User: The target is Peptidase M15A C-terminal domain-containing protein, from bacteria.

Target sequence: MSNMYLSPHFRLSEFTRSATAERLQINNQPDAAHLQNLMQLAQSLEEVRALFNVPLLVSSGYRSAALNQAVGGVATSDHAQGLAADFTVQGQSVQEVCQAIERSGIRFDQLIFEQGVTDWVHLGIGSRMRQQVLSWRRGVGYVPGIRKIETGGV

Starting nanobody, numbered sequentially: QVQLQESGGGLVQPGGSLRLSCAASGLTSTPRFMSWYRQAPGKERELVATTFYLSDFRQYADSVKGRFTISRDNAKNTVSLQMNSLKPEDTAVYYCNLIGYKGGKRSSYWGQGTQVTVSS

The predicted pose of the binder on its target:
Amino acid sequence: MSNMYLSPHFRLSEFTRSATAERLQINNQPDAAHLQNLMQLAQSLEEVRALFNVPLLVSSGYRSAALNQAVGGVATSDHAQGLAADFTVQGQSVQEVCQAIERSGIRFDQLIFEQGVTDWVHLGIGSRMRQQVLSWRRGVGYVPGIRKIETGGV
Amino acid sequence: QVQLQESGGGLVQPGGSLRLSCAASGLTSTPRFMSWYRQAPGKERELVATTFYLSDFRQYADSVKGRFTISRDNAKNTVSLQMNSLKPEDTAVYYCNLIGYKGGKRSSYWGQGTQVTVSS
């Protein structure tokens, strides 16, 4: 499958590239149904990109069933269907990106401010399109809304 | 209720041209994109071309680049596929596909297909 453009600014490889897949020699190419989902996802990311007019840096997109299992993802993950992307926006804080998306009117199923060793945006476009907005932090879990989650003090 | 109707298929000699049309009715919101797919007997359905509703970007399969042109008429909610320099390998049922929204939920819609036969 060629490294085609799925939309004006997003190529297929931006969603399928994975150091884990390369290291473990896992095929991470979508089938026709997942490719259709990725075309939908790329359109949603174009809307996000237009808010900032700078590139998005996608760290995780499509994860085949094998790759999803290897990274510890749940079997029902939207990433396994080509319906979610994890990304950052160059020069912008993740919290500010999430707040901008929340206020923009862009349609989505889930928007999650993910707070791990580093932060990222999770945008999911599952068919329910719930407009659900969450924050997540390792060791704490999910809370509603876009906010920093504190882990408790010293 | 969203419905897609393809037209314009038929029998044509190699090197000939056809123009397919797909009319969408029952839309409740602007779709995200419309695509043409094709399926030859015994083969998997494959993407041929896509047009997006919010930009002029168009996507083509490598096998049809330079020969096929997708176009869209927003006023009529139609998409067309101009197929030039047709080859026997283009013989297939051609399907129109639309990604849009129904009741706020994302949905995929398909037409019934139109046959294209390229034969000498």
């Amino acid at each position: 499958m060629s490294n085609m453009y799925l939309s004006p600014h997003f190529r297929l490889s931006e969603f399928t590239r994975s150091a884990t897949a390369e290291r473990l020699q896992i095929n991470n190419q979508p089938d026709a149904a997942h490719l259709q989902n990725l075309m939908q996802l790329a359109q949603s990311l174009e809307e996000v990109r237009a808010l900032f007019n700078v590139p998005l840096l996608v760290s995780s997109g499509y994860r085949s069933a094998a790759l999803n299992q290897a990274v510890g993802g749940v079997a029902t993950s939207d990433h396994a269907q080509g319906l979610a992307a994890d990304f950052t926006v160059q020069g912008q804080s993740v919290q500010e990106v999430c707040q901008a998306i929340e206020r923009s009117g862009i349609r989505f199923d889930q928007l999650i401010f993910e707070q791990g060793v580093t932060d990222w945006v999770h945008l999911g476009i599952g068919s329910r399109m719930r407009q659900q907005v969450l924050s997540w932090r390792r060791g704490v879990g999910y809370v509603p809304g876009i906010r920093k989650i504190e882990t408790g003090g010293v | 209720q969203v419905q897609l109707q393809e037209s314009g298929g038929g029998l044509v000699q190699p090197g000939g041209s056809l123009r397919l049309s797909c009319a969408a009715s029952g839309l409740t919101s602007t779709p995200r994109f419309m695509s043409w797919y094709r399926q030859a007997p015994g083969k998997e359905r494959e993407l041929v071309a896509t047009t997006f509703y919010l930009s002029d970007f168009r996507q083509y399969a490598d096998s049809v680049k330079g020969r096929f042109t997708i176009s869209r008429d927003n006023a009529k909610n139609t998409v067309s596929l101009q197929m030039n320099s047709l080859k026997p390998e283009d013989t297939a049922v051609y399907y129109c596909n639309l990604i849009g929204y129904k009741g706020g939920k994302r949905s995929s819609y398909w037409g019934q297909g139109t046959q294209v036969t390229v034969s000498s």

Model: All structures and outcomes here are computed, so experiments might show different effects on binding.

User: What happens with p.Phe33Thr, p.Phe57Lys and p.Asn97Ser in the binder?

Model: Phe33 in CDR1 rests against target Met39 and Gln40, Phe57 in CDR2 against target Tyr5, Ser7 and Pro8, and Asn97 in CDR3 hydrogen-bonds to target Gln36. The variant is level with the starting design by the score, so that design remains the parent. Thr33 only grazes its neighbours, but Lys57 still meets Tyr5 and Pro8, and Ser97 keeps the hydrogen bond. New contacts from framework residues Tyr37 and Leu47 may offset the losses.

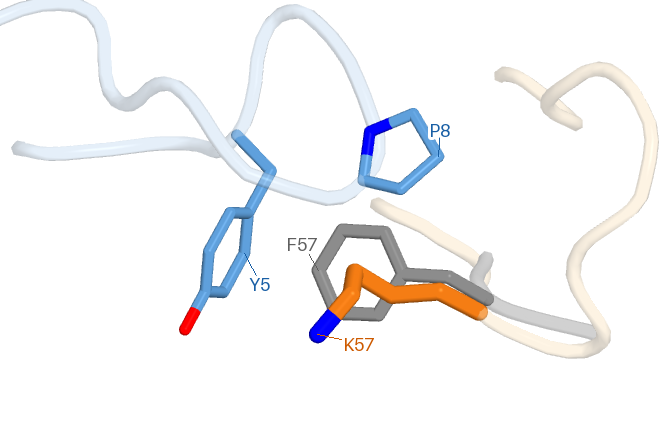
The p.Phe57Lys site by target Tyr5 and Pro8, with the old binder laid onto the new pose, the old side chain gray, the new one orange and target residues blue. The close-ups each come from a single predicted structure, whose polar contacts are dashed; a bond that most other predictions lack is treated as absent in the text.

User: What about p.Tyr101Arg?

Model: Tyr101 in CDR3 lies against target Arg107 and Met129. The substitution is predicted to impair binding severely, and no reliable pose emerges. It probably hurts by removing a ring and placing a positive charge beside the target's arginine.

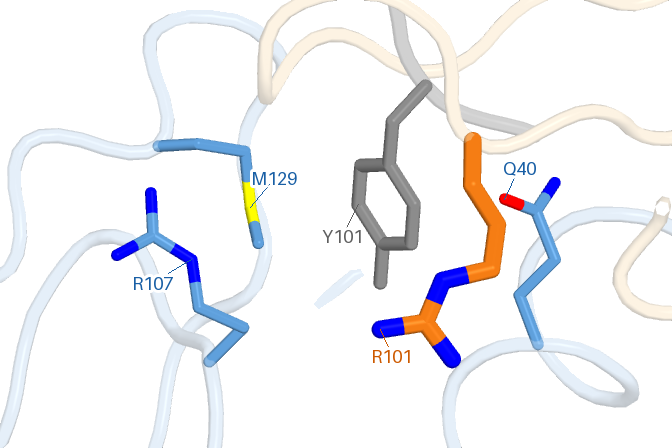
The p.Tyr101Arg site with target Gln40, Arg107 and Met129.

User: And p.Asn97Gln?

Model: Asn97 makes the hydrogen bond to target Gln36. This variant is superior by the score and becomes the parent. The longer amide keeps that bond, while binder Ile99 loses touch with Gln36. These contacts do not explain the gain.

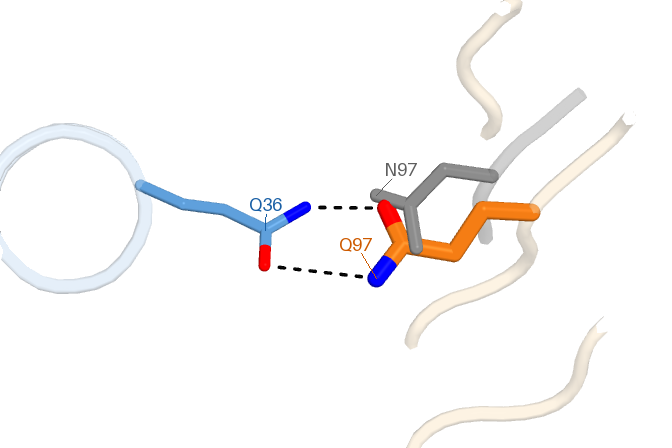
The p.Asn97Gln site with target Gln36.

User: How do p.Arg32Glu and p.Ser55Ala fare together?

Model: Arg32 in CDR1 hydrogen-bonds to target Ser44 and the backbone of Gln40, while Ser55 in CDR2 just brushes target Pro8. By the score, the pair is far inferior to the parent. The binder cannot be placed with confidence. Charge reversal is the likelier cause, since glutamate cannot donate those bonds and would sit near target Glu47, but neither substitution is tested alone.

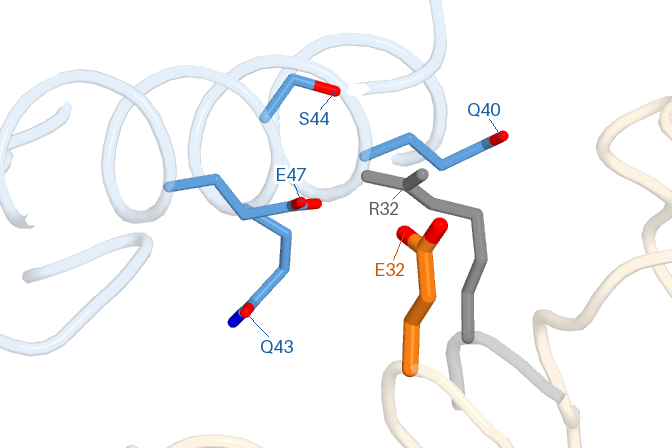
The p.Arg32Glu site with target Gln40, Gln43, Ser44 and Glu47.

User: What do p.Ile99Leu and p.Tyr101His do?

Model: Both are in CDR3, where Ile99 contacts target Gln40 and Tyr101 contacts target Arg107. A large impairment of binding is predicted, with no dependable pose. Leucine branches differently and histidine offers a smaller, more polar ring, so either could spoil the fit.

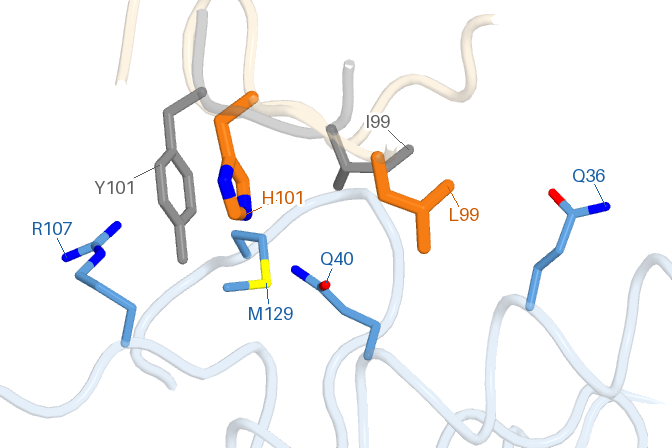
The p.Ile99Leu and p.Tyr101His sites with target Gln36, Gln40, Arg107 and Met129.

User: How about p.Leu54Ser with p.Arg106Ile?

Model: Leu54 in CDR2 leans on target Glu47. Arg106 in CDR3 hydrogen-bonds to target Gln40 and the Ile125 backbone, and pairs backbone to backbone with target Ser127. The variant is far inferior by the score, and its placement is uncertain. Isoleucine cannot make arginine's side-chain hydrogen bonds, which may matter, though shrinking Leu54 could also contribute.

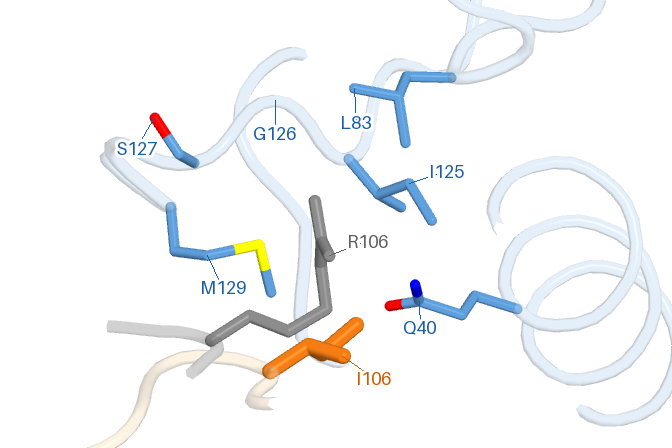
The p.Arg106Ile site with target Gln40, Ile125, Ser127 and Met129.

User: What comes of p.Ile99Phe and p.Tyr101Trp?

Model: In the parent, Ile99 touches target Gln40 and Tyr101 touches target Arg107. The pair is predicted to improve binding and is carried forward. Phe99 now spans Gln36 and Gln40, and Trp101 reaches Met129 as well as Arg107. Binder Arg32 gains a salt bridge to target Glu47, although binder Arg106 loses its bonds to Gln40 and Ser127. The larger rings plausibly cover more surface, but their shares of the gain are unknown.

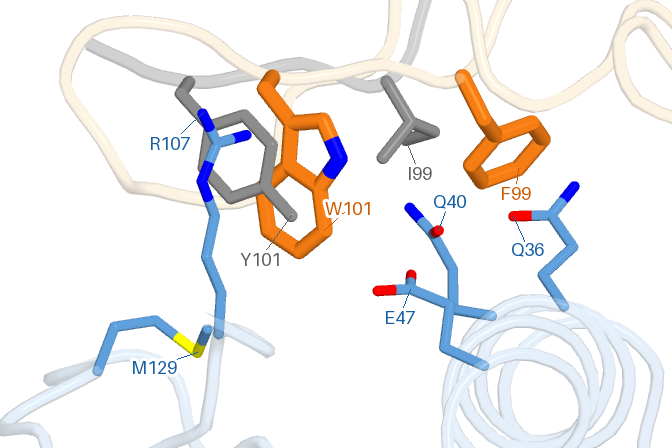
The p.Ile99Phe and p.Tyr101Trp sites with target Gln36, Gln40, Arg107 and Met129.

User: And p.Phe33Tyr with p.Phe52Trp?

Model: Phe33 sits against target Met39, Gln40 and Gln43, and Phe52 in CDR2 also meets Gln43. By the score this variant is superior, making it the new parent. Tyr33 keeps Met39 and Gln43, while Trp52 lies on target Ser7 and Pro8. Binder Leu47 and Gln59 pick up target Met4 and Tyr5, respectively, though binder Arg32 and Tyr37 lose hydrogen bonds. A closer fit to the target's N-terminal loop may outweigh those losses.

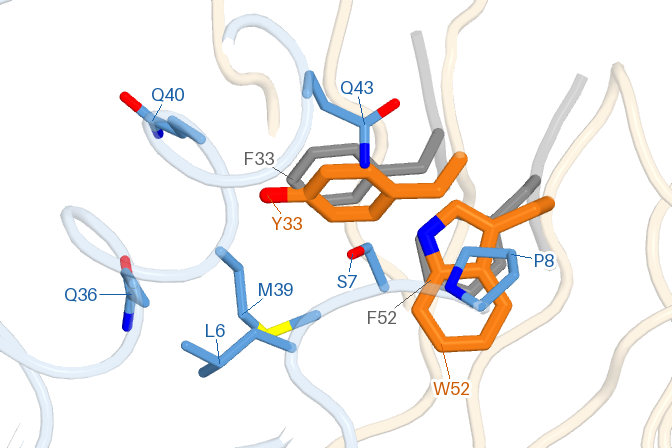
The p.Phe33Tyr and p.Phe52Trp sites with target Ser7, Pro8, Met39 and Gln43.

User: What is the effect of p.Trp101Tyr and p.Ser108Asn?

Model: Trp101 covers target Arg107 and Met129, and Ser108 in CDR3 only skims target Gln40. Binding is predicted to improve, so both substitutions are kept. Tyr101 retains just Arg107, and Asn108 lightly touches target Gln36 and Gln40. Nothing in these contacts clearly accounts for the improvement.

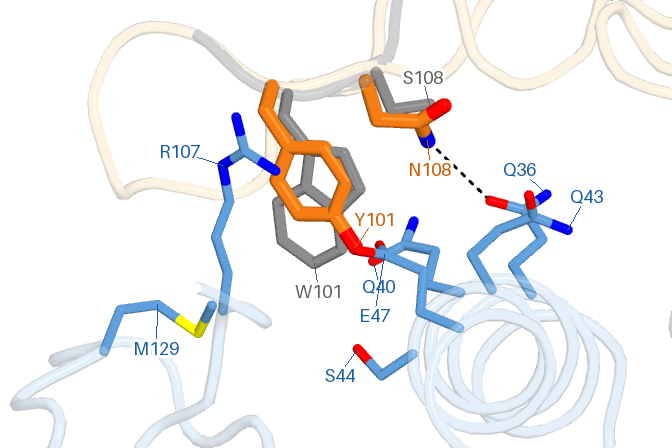
The p.Trp101Tyr and p.Ser108Asn sites with target Gln36, Gln40, Arg107 and Met129.

User: What about p.Tyr101Phe with p.Arg106Gln?

Model: Tyr101 rests on target Arg107. Arg106 hydrogen-bonds to target Gln40 and the Ile125 backbone, and lies along Ile125 and Met129. The result is far inferior by the score. Phe101 finds no stable partner, and Gln106 makes only glancing contact with target Gln40 and Ser44. CDR3 seems to lose its hold on the patch around Arg107 and Ile125 without gaining another.

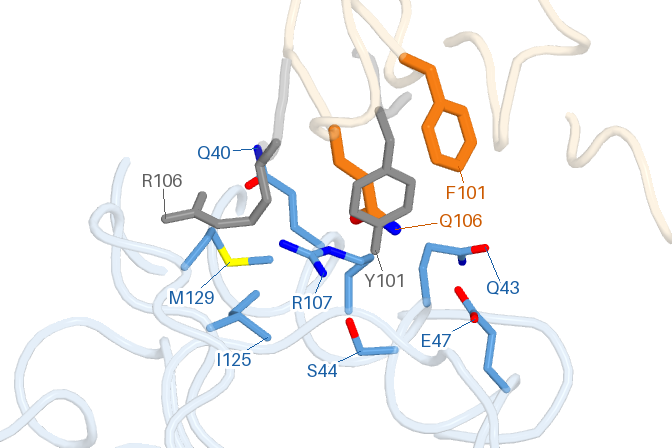
The p.Tyr101Phe and p.Arg106Gln sites with target Gln40, Ser44, Arg107 and Ile125.

User: Suppose p.Trp52Phe accompanies p.Tyr101Phe and p.Arg106Gln?

Model: The parent's Trp52 contacts target Ser7 and Pro8, while Tyr101 and Arg106 hold the patch around target Arg107 and Ile125. Together, the three are predicted to impair binding greatly. No trustworthy pose is found, and the smaller ring at 52 evidently does not compensate for the CDR3 changes.

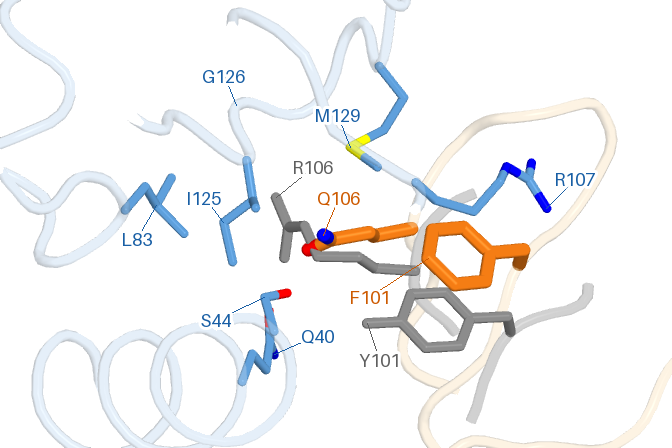
The p.Tyr101Phe and p.Arg106Gln sites with target Gln40, Arg107, Ile125 and Met129.

User: And just p.Trp52Phe with p.Tyr101Phe?

Model: These replace the rings on target Ser7 and Pro8 and on target Arg107. The variant is inferior by the score, though less drastically. Phe52 touches target Leu6, Ser7 and Pro8, and Phe101 touches Arg107 and Met129, so lost contacts do not explain the drop. Compared with the triple substitution, the milder loss suggests that Arg106 supports this pose.

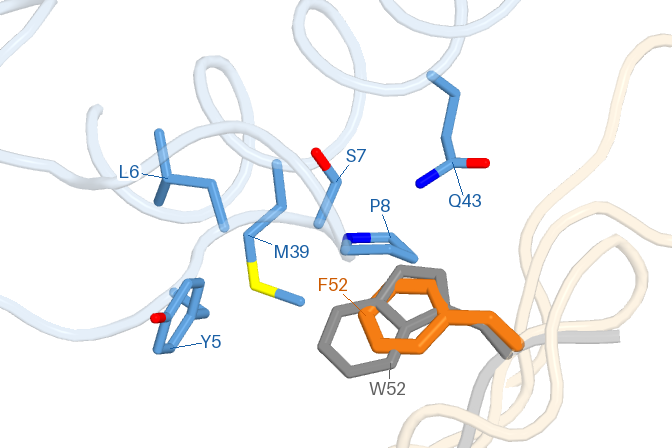
The p.Trp52Phe site with target Leu6, Ser7 and Pro8.

User: What about p.Trp52Phe with p.Arg106Gln?

Model: Trp52 again starts on target Ser7 and Pro8, and Arg106 on target Gln40, Ile125 and Met129. The predicted impairment of binding is large, and the pose is unresolved. Keeping Tyr101 is therefore not enough. Glutamine may be too short to reach the Ile125 backbone in the parent's arrangement.

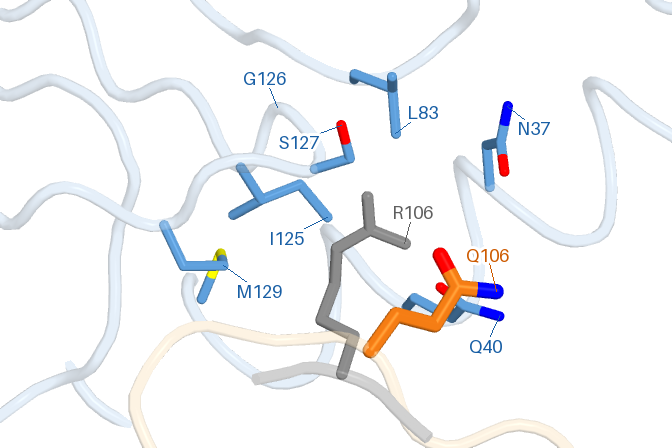
The p.Arg106Gln site by target Gln40, Ile125 and Met129, with the variant laid onto the parent's pose.

User: How does p.Arg32His with p.Thr50Ile turn out?

Model: Arg32 contacts target Gln43 and forms a salt bridge with Glu47, though it lies near the like-charged target Arg107. Thr50 in CDR2 scarcely meets target Met39. This variant is far inferior by the score and has no convincing pose. Histidine, shorter and mostly neutral, probably forfeits the salt bridge, and isoleucine might crowd its surroundings.

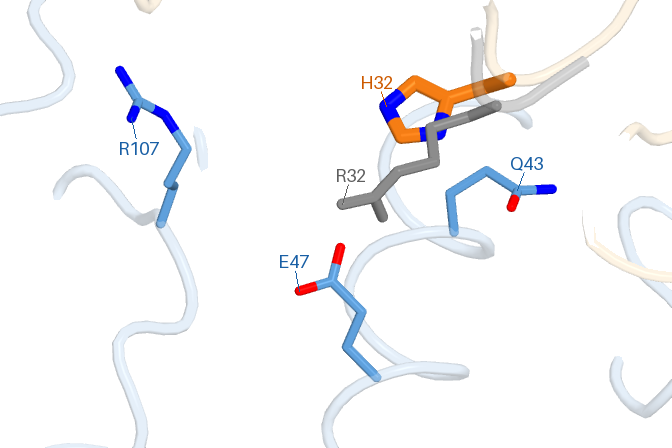
The p.Arg32His site with target Gln43, Glu47 and Arg107.

User: And p.Arg32Phe with p.Tyr101Trp?

Model: Arg32 engages target Gln43 and Glu47, and Tyr101 engages target Arg107. The pair is predicted to impair binding sharply. Phe32 keeps Gln43 but cannot form the salt bridge, Trp101 has no lasting contact, and binder Arg106 lets go of target Ile125. Since an earlier parent accommodates Trp101, losing Arg32 is the stronger suspect, though the backgrounds differ.

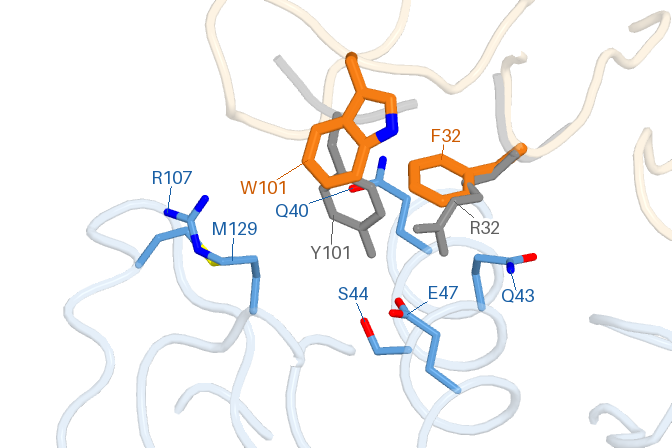
The p.Arg32Phe and p.Tyr101Trp sites with target Gln43, Glu47, Arg107 and Met129.

User: What happens with p.Thr50Ile and p.Phe57Tyr?

Model: Thr50 is at the fringe of target Met39, and Phe57 lies on target Tyr5 and Pro8. By the score the variant is far inferior, with no well-defined pose. Both variants carrying Ile50 fare badly, hinting at limited room there, but the added hydroxyl at 57 cannot be ruled out.

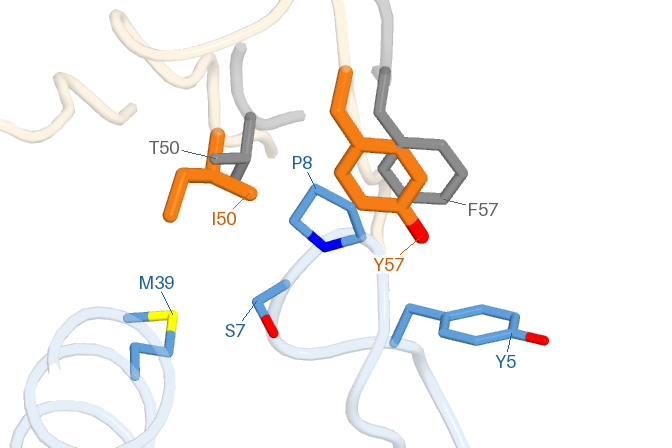
The p.Thr50Ile and p.Phe57Tyr sites with target Tyr5, Pro8 and Met39.

User: What about p.Gln97Asn, p.Tyr101Phe and p.Arg106Gln?

Model: In this parent Gln97 has no consistent target contact, Tyr101 meets target Arg107, and Arg106 holds target Gln40, Ile125 and Met129. The combination is predicted to improve binding and becomes the parent. The pose shifts: Asn97 hydrogen-bonds to target Gln36, Phe101 settles on target Gln40 and Gln43, and Gln106 hydrogen-bonds to target Asn37 and Gln40. Binder Tyr33 gains hydrogen bonds to Gln43 and the target Leu6 backbone, while Arg32 loses its salt bridge.

The same substitutions at 101 and 106 fare very badly with Gln97, so Asn97 makes the difference in this background. Its shorter amide may let CDR3 seat against the target's glutamine-rich helix.

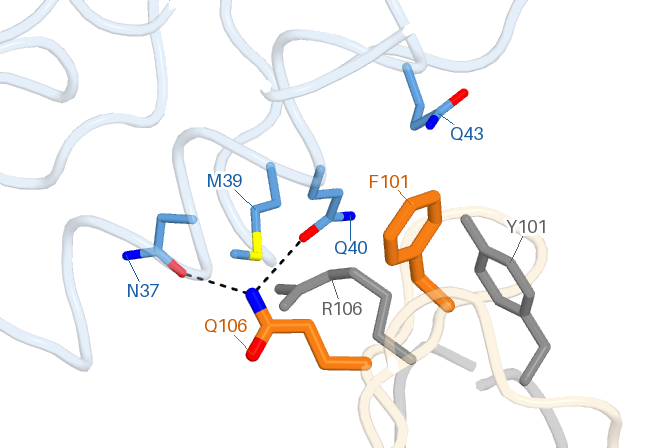
The p.Tyr101Phe and p.Arg106Gln sites by target Asn37, Gln40 and Gln43, with the old binder laid onto the new pose.

User: Which design is best overall?

Model: That latest variant, which is far superior to the start by the score and has a confidently predicted interface. Its net substitutions are p.Phe33Tyr, p.Phe52Trp, p.Ile99Phe, p.Tyr101Phe, p.Arg106Gln and p.Ser108Asn.

Final sequence: QVQLQESGGGLVQPGGSLRLSCAASGLTSTPRYMSWYRQAPGKERELVATTWYLSDFRQYADSVKGRFTISRDNAKNTVSLQMNSLKPEDTAVYYCNLFGFKGGKQSNYWGQGTQVTVSS

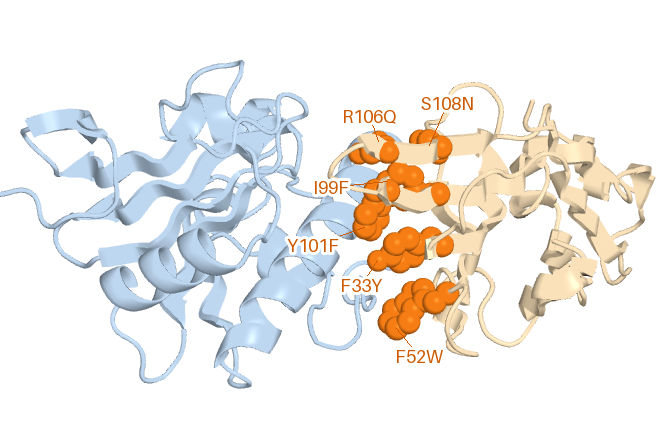
The whole final complex, with the target pale blue, the binder pale orange and side chains that differ from the start as orange spheres.

User: What does this target want from a binder?

Model: The predictions favor aromatic rings and polar amides along the target helix from Gln36 to Gln43. Binder Phe99 and Phe101 cover it, Asn97 and Asn108 hydrogen-bond to Gln36, and Gln106 bonds to Asn37 and Gln40, helped at Gln40 by the backbone of binder Gly104. Binder Arg32 and Tyr33 both bond to Gln43, and Tyr33 also bridges to the target's N-terminal loop. That loop suits broad or hydrophobic side chains, with binder Trp52 on Tyr5, Ser7 and Pro8, Phe57 on Tyr5, and Leu47 on Met1 and Met4. Binder Gln59 adds a hydrogen bond to the Tyr5 backbone.

The predictions disfavor arginine at binder position 101. Variants that replace Arg32, shrink Trp52 or introduce Ile50 also fare poorly, though always alongside other substitutions. Positions 97, 101 and 106 are best chosen as a set: with Gln97 the predictions favor keeping Arg106 to reach target Ile125, while Phe101 and Gln106 are favored only together with Asn97.